Mutating a minibinder against the bacterial proteasome alpha subunit

The target is proteasome subunit alpha from bacteria.

Target sequence: MMLDEPYRWAEAVANRREYIEDQLRGGSPVVGLGYRDGALLLTLGQGQQKIFEVYDRIGMAALGHPADIEKLRQSAVDLASVIGFNYSEQDVNLQQIVHFGLGPAVKTAFDEVFRSPFIVRVLMLELDVSEEGAVFYTVDYDGTFHKHEGRGVLGDIPEADGLMRSRLPDNTGRLSLRNALKAALEAWAVGRFVGTLDEIPRETSELERVADEADLQAILKDALESATVEAVVLDRSDTDKRRFRVLGNRDIQPVTRPYR

Starting binder sequence: RLDYMEYYIENGGEMSIDEYYRLRRELLRELRAESNEKSAESSGERAERLREIYFAAIQAVLEFSRLAFSGASKEDLEAVYNKILSLLDEAN

Here is the predicted structure of the unmutated complex.
Amino acid sequence: MMLDEPYRWAEAVANRREYIEDQLRGGSPVVGLGYRDGALLLTLGQGQQKIFEVYDRIGMAALGHPADIEKLRQSAVDLASVIGFNYSEQDVNLQQIVHFGLGPAVKTAFDEVFRSPFIVRVLMLELDVSEEGAVFYTVDYDGTFHKHEGRGVLGDIPEADGLMRSRLPDNTGRLSLRNALKAALEAWAVGRFVGTLDEIPRETSELERVADEADLQAILKDALESATVEAVVLDRSDTDKRRFRVLGNRDIQPVTRPYR
Amino acid sequence: RLDYMEYYIENGGEMSIDEYYRLRRELLRELRAESNEKSAESSGERAERLREIYFAAIQAVLEFSRLAFSGASKEDLEAVYNKILSLLDEAN
């Protein structure tokens, strides 16, 4: 009796997904949103840098294995540089970087079962400097990607993403930096809550019900005792051509103080 | 304008990756502007050759980064650095 090779491939792919998902569980969520003066990326962590500049109007955040994150960061930065040189700086956009770069690269690594996969989830940000807008792309560990207007998030599992996005206001473009940080921390706490669940409910409505009962203040208080906020903005104003700005205690402490 | 590469070689990579990429982006911006200017002052075959030289220079600038972040030797980094200098001299 001959073995069915398609069954072996389907089983190998399923095992590969399970392995990567196990490695991603418990990873610190990432939140991004456009606000009045630009766009914000936020996470909490314990020393690993997870938010990076890719190009003038383009940022990247990720969760997963540090070495894999760095490989994808370098790939994105180099691709953005080549596009900017060959065409123009204004032609550097997420559609090209994700559709022709990160998406295919992650997909290829996932499909090649003899290679180590990328154990990552990636959030890309593009700022629209001429309008009050921001575009986000998520790139998952199997190379699937999705575009989101105004708000972008990463939970440790995709089921967390919808819940995190629903906790952000529908229109964030008018928010001050302080209110954007507050909204981002609340969305982060939702993602963190999902990351602590031993079992993920199969029904979306049950997951929503459980998450609605979560004590987000307690979650943030606990997280802030052992982790620090990593927060970055891309400023819409083009002063000195340095939009990417890491936020310090002056901006963060007023927002985190209520939870300490 | 290539000072950050010399600094990286001499100091064993004691430059933050964020600062490194910022300085590289500035260099790439300058090289693109220079390529466009010199190509506009030339015609036909000469303009095409200039664009080829600058494209090769940009590729070498990116290769320097790949070698640096993979732990390549000082000699390997210096070889790529000198290649960039040679290409830019040819463009004059």

All structures and outcomes described here are computed predictions, and none comes from an experiment.

The first mutant carries I17Y and is compared with the reference, the best design so far, which for now is the starting binder. Ile17, in the binder's second helix, rests against target Arg73. The predicted effect is negative. The mutant has no reliable modelled placement on the target, so its contacts are unknown. A plausible inference is that a long aromatic side chain fits less well beside Arg73 than compact isoleucine does.

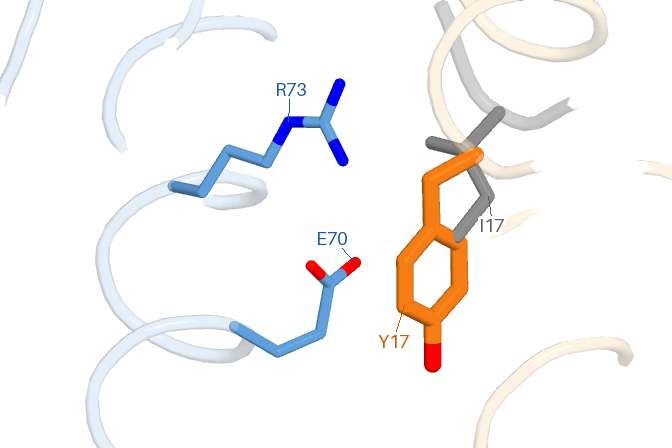
I17Y near target Glu70 and Arg73, with the old side chain in gray, the new one in orange and target residues in blue. Throughout, dashed lines are the polar contacts of just the one model drawn; only those that persist from model to model count as bonds in the text.

R66N changes the binder's third helix, where Arg66 forms a salt bridge with target Asp78. This mutation is predicted to weaken binding greatly, and the binding arrangement becomes uncertain. Asparagine is shorter than arginine and uncharged, so it probably cannot replace the pairing with the target's carboxylate.

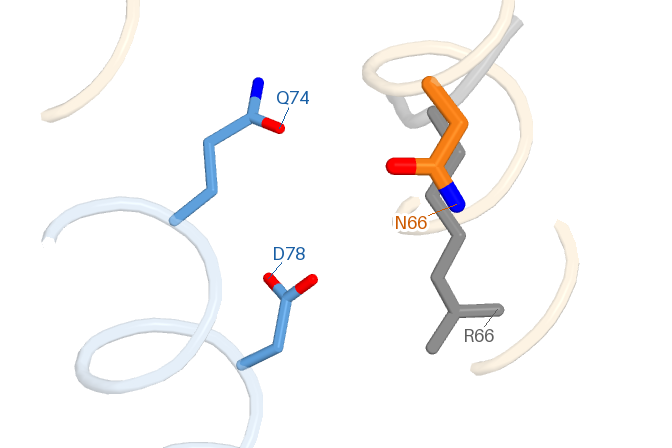
R66N shown with target Gln74 and Asp78.

R29E reverses a charge in the second helix. Binder Arg29 lies against target Glu89 and forms a salt bridge with it, but is also close to the like charge of target Lys241. The predicted effect is strongly negative, and no dependable complex emerges. Glutamate might have suited Lys241, but it would repel Glu89, which appears to be the more important neighbor.

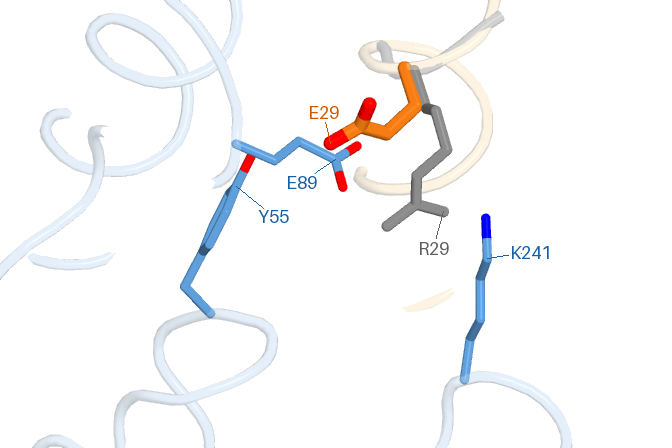
R29E overlaid on the reference pose, with target Tyr55, Glu89 and Lys241.

The next mutation is F55Q, in the third helix, where binder Phe55 sits against target Phe85. It is predicted to strengthen binding substantially, and this mutant becomes the reference. Gln55 gives up the aromatic contact and makes a hydrogen bond to target Asn86. Both side chains end in an amide that can donate and accept hydrogen bonds, so the position seems better served by a polar partner for Asn86 than by a ring next to Phe85.

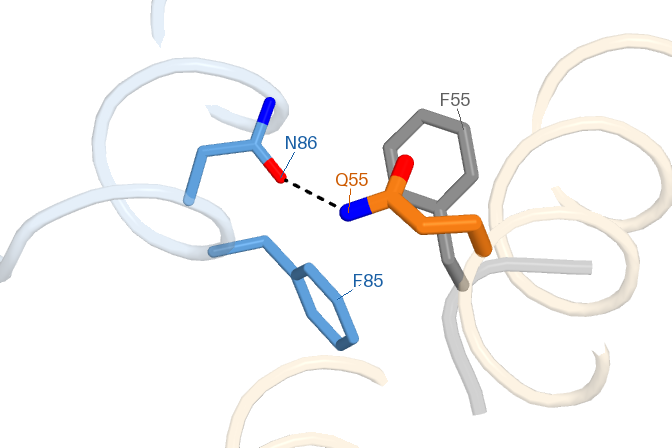
F55Q beside target Phe85 and Asn86.

F69V, further along the same helix, replaces a binder phenylalanine that leans on target Gln74. Here the predicted effect is large and negative, and the binder can no longer be positioned with confidence. Valine is still hydrophobic, but it is probably too short to cover Gln74 as the flat ring does. Its branching close to the backbone is also less favorable in a helix.

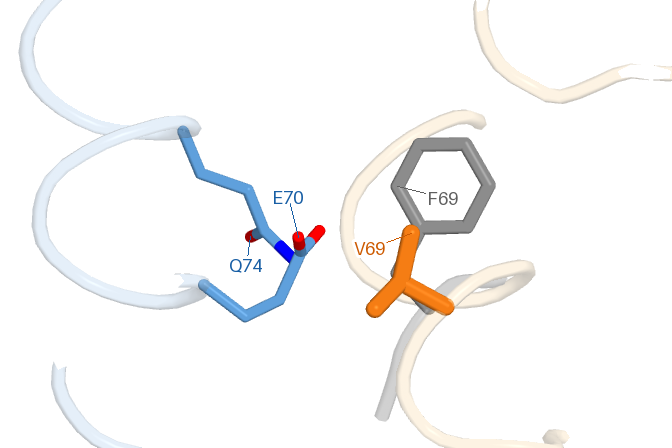
F69V with target Glu70 and Gln74.

R25H returns to the second helix. Binder Arg25 makes a salt bridge with target Glu53 and touches target Tyr55. The predicted effect is positive, so R25H joins F55Q in the reference. His25 keeps the contact with Tyr55, loses the salt bridge and forms a hydrogen bond to target Asp56. A compact ring with polar nitrogens may suit this mixed aromatic and acidic patch better than a long, flexible arginine. A salt bridge, then, is not always the best use of a position.

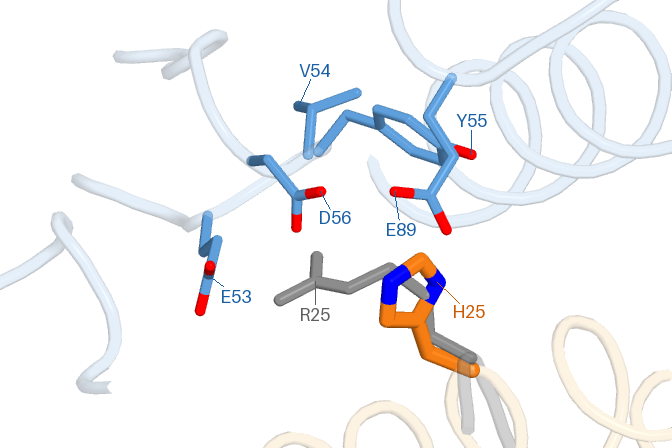
R25H among target Glu53, Val54, Tyr55, Asp56 and Glu89.

In D18S, the residue replaced is binder Asp18 of the second helix, which hydrogen-bonds to target Gln49 and forms a salt bridge with target Arg73. The mutation is predicted to weaken binding sharply and leaves the docking in doubt. Serine can still make hydrogen bonds, but it has less reach and no charge to offer Arg73, which likely accounts for the loss.

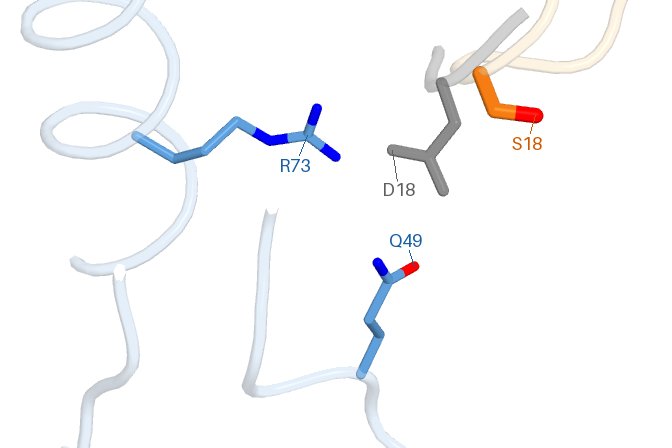
D18S overlaid on the reference pose, with target Gln49 and Arg73.

F69V is now tried on the reference that includes R25H, where binder Phe69 still contacts target Gln74. The predicted effect is again strongly negative, with no trustworthy placement of the binder. The gain at position 25 does not appear to make up for removing the ring at position 69.

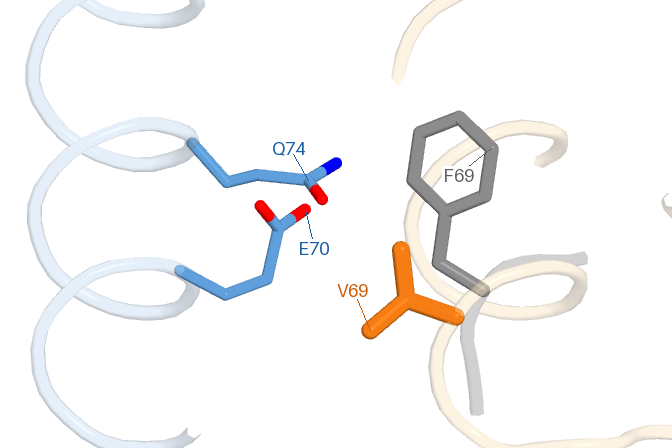
F69V in the design carrying His25, shown with target Glu70 and Gln74.

D18M puts methionine in place of binder Asp18, the partner of target Gln49 and Arg73. Binding is predicted to weaken greatly, and the geometry of the complex is unresolved. Methionine is longer than aspartate and nonpolar, whereas serine is small and polar. Since both fare poorly, the simplest inference is that the position depends on what both lack, a negatively charged carboxylate.

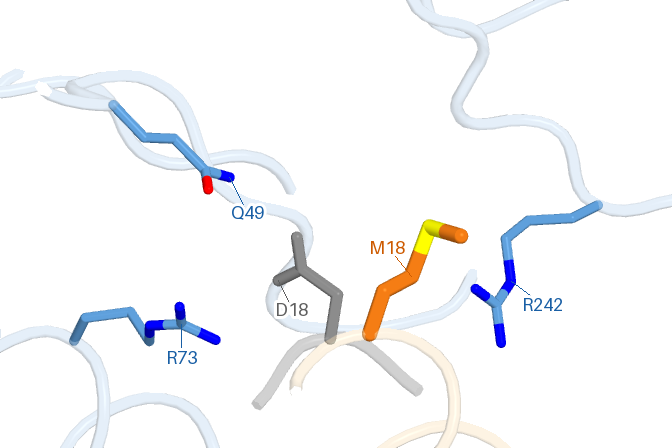
D18M overlaid on the reference pose, with target Gln49, Arg73 and Arg242.

R29K exchanges one basic residue for another where binder Arg29 touches target Glu89 and pairs with its charge. The predicted effect is essentially neutral, and the reference keeps arginine. Lys29 preserves both the close contact and the salt bridge. Read together with R29E, this suggests that a positive charge on a long side chain matters more here than arginine's particular shape.

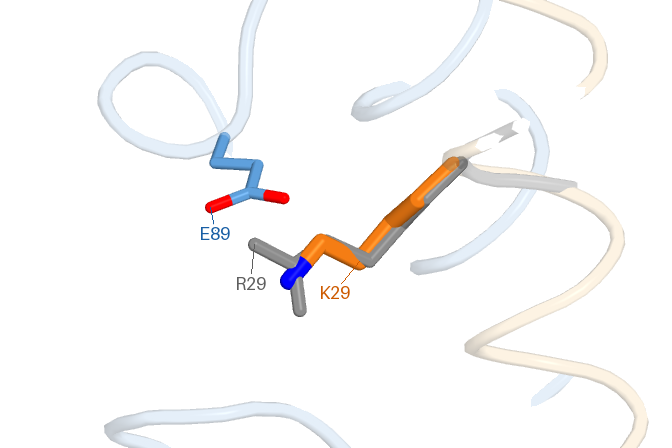
R29K next to target Glu89.

R22Y alters the second helix where binder Arg22 lies against target Arg242, bringing two positive charges close together. The mutation is predicted to weaken binding by a wide margin, and the modelled placement is unreliable. Removing a like charge might be expected to help, so the contacts do not explain this result.

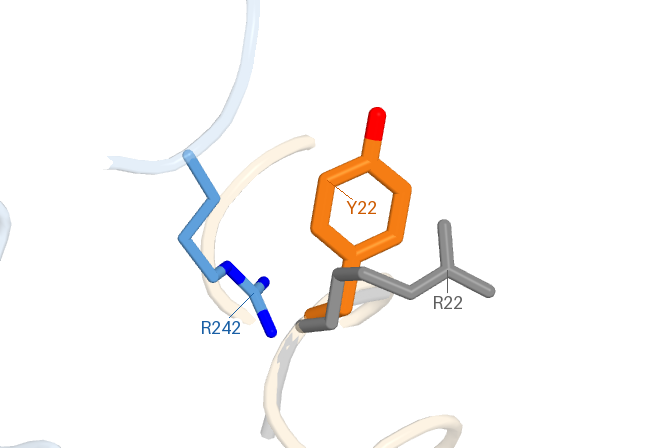
R22Y overlaid on the reference pose, with target Arg242.

Y21F removes only the hydroxyl group of binder Tyr21, a second-helix residue that nestles against target Arg73, Gln74 and Val77. The predicted effect is strongly negative, and no well-defined complex is obtained. The contacts give no clear reason, since phenylalanine keeps the ring and no hydrogen bond from the hydroxyl is identified. The hydroxyl may suit the partly polar surroundings, but that is conjecture.

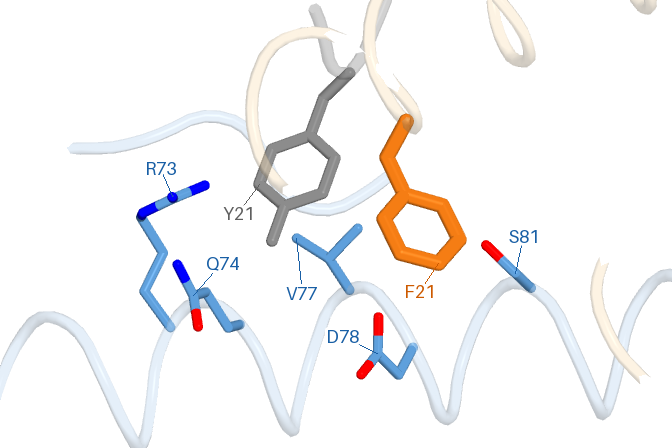
Y21F with target Arg73, Gln74, Val77, Asp78 and Ser81.

I58F enlarges a hydrophobic residue in the third helix, where binder Ile58 touches target Phe85. This is predicted to strengthen binding, and the mutation is carried into the reference. Phe58 keeps the contact with Phe85 and also reaches target Ser81 and Val82. Elsewhere, binder Arg24 gains a hydrogen bond to Ser81. The larger ring probably covers this stretch of target helix more fully, and the added hydrogen bond may contribute as well.

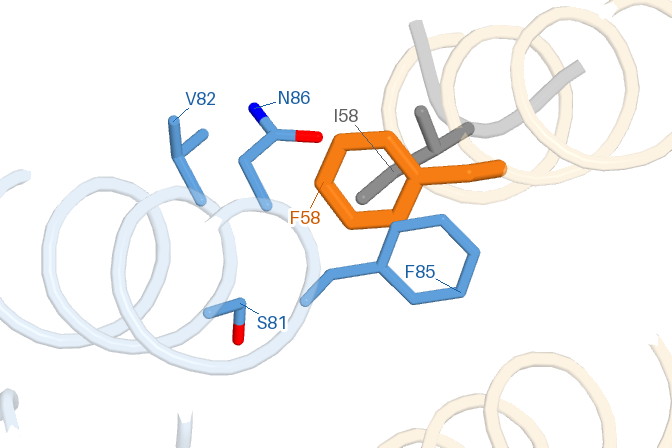
I58F beside target Ser81, Val82, Phe85 and Asn86.

R24D reverses the charge of binder Arg24, in the second helix, which forms a salt bridge with target Asp78 and a hydrogen bond with target Ser81. Its predicted effect is large and negative, and where the mutant would sit is unclear. Aspartate would place a negative charge near Asp78 and may be too short to reach Ser81, so both interactions are likely lost.

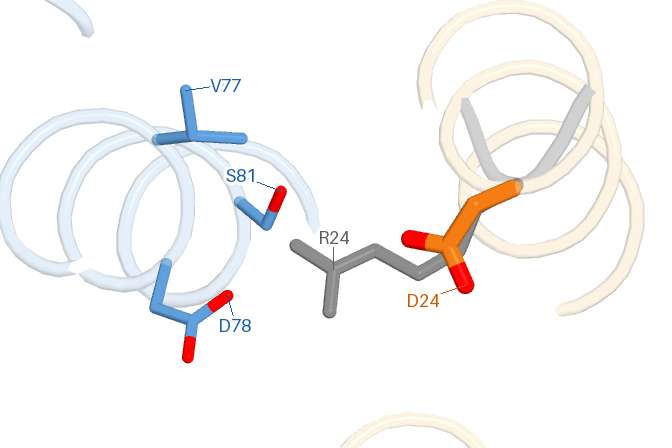
R24D overlaid on the reference pose, with target Val77, Asp78 and Ser81.

The best design overall carries R25H, F55Q and I58F. It is predicted to bind much more strongly than the starting binder, and its interface is modelled with confidence.

Final binder sequence: RLDYMEYYIENGGEMSIDEYYRLRHELLRELRAESNEKSAESSGERAERLREIYQAAFQAVLEFSRLAFSGASKEDLEAVYNKILSLLDEAN

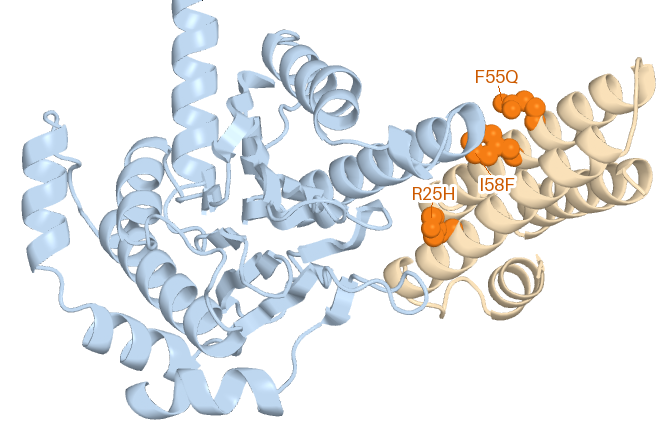
The final complex, with the target in pale blue, the binder in pale orange and the side chains that differ from the start as orange spheres.

For this target, the predictions favor a binder that matches the charges along one face. Binder position 18 calls for aspartate opposite target Arg73 and Gln49, position 24 for arginine opposite target Asp78 and Ser81, and position 29 for arginine or lysine opposite target Glu89. Binder Arg32, never mutated, hydrogen-bonds to the backbone of target Gly84, Phe85 and Tyr87 in both the starting and final models. Arg22 and Arg66 are also favored over the replacements tried, although neither is among the final modelled contacts.

Between these charges, the predictions favor side chains that cover the target's helical surface: binder Ile17 at target Arg73, Tyr21 across target Arg73, Gln74 and Val77, Phe69 on target Gln74, and Phe58 over target Ser81, Val82 and Phe85. Uncharged polar residues do well at two other sites, with binder Gln55 hydrogen-bonding to target Asn86 and binder His25 resting on target Tyr55. The changes to avoid, according to the predictions, are reversing the charge at binder position 24 or 29, removing it at 18 or 66, putting tyrosine at 17 or 22, shrinking Phe69 to valine and taking the hydroxyl from Tyr21.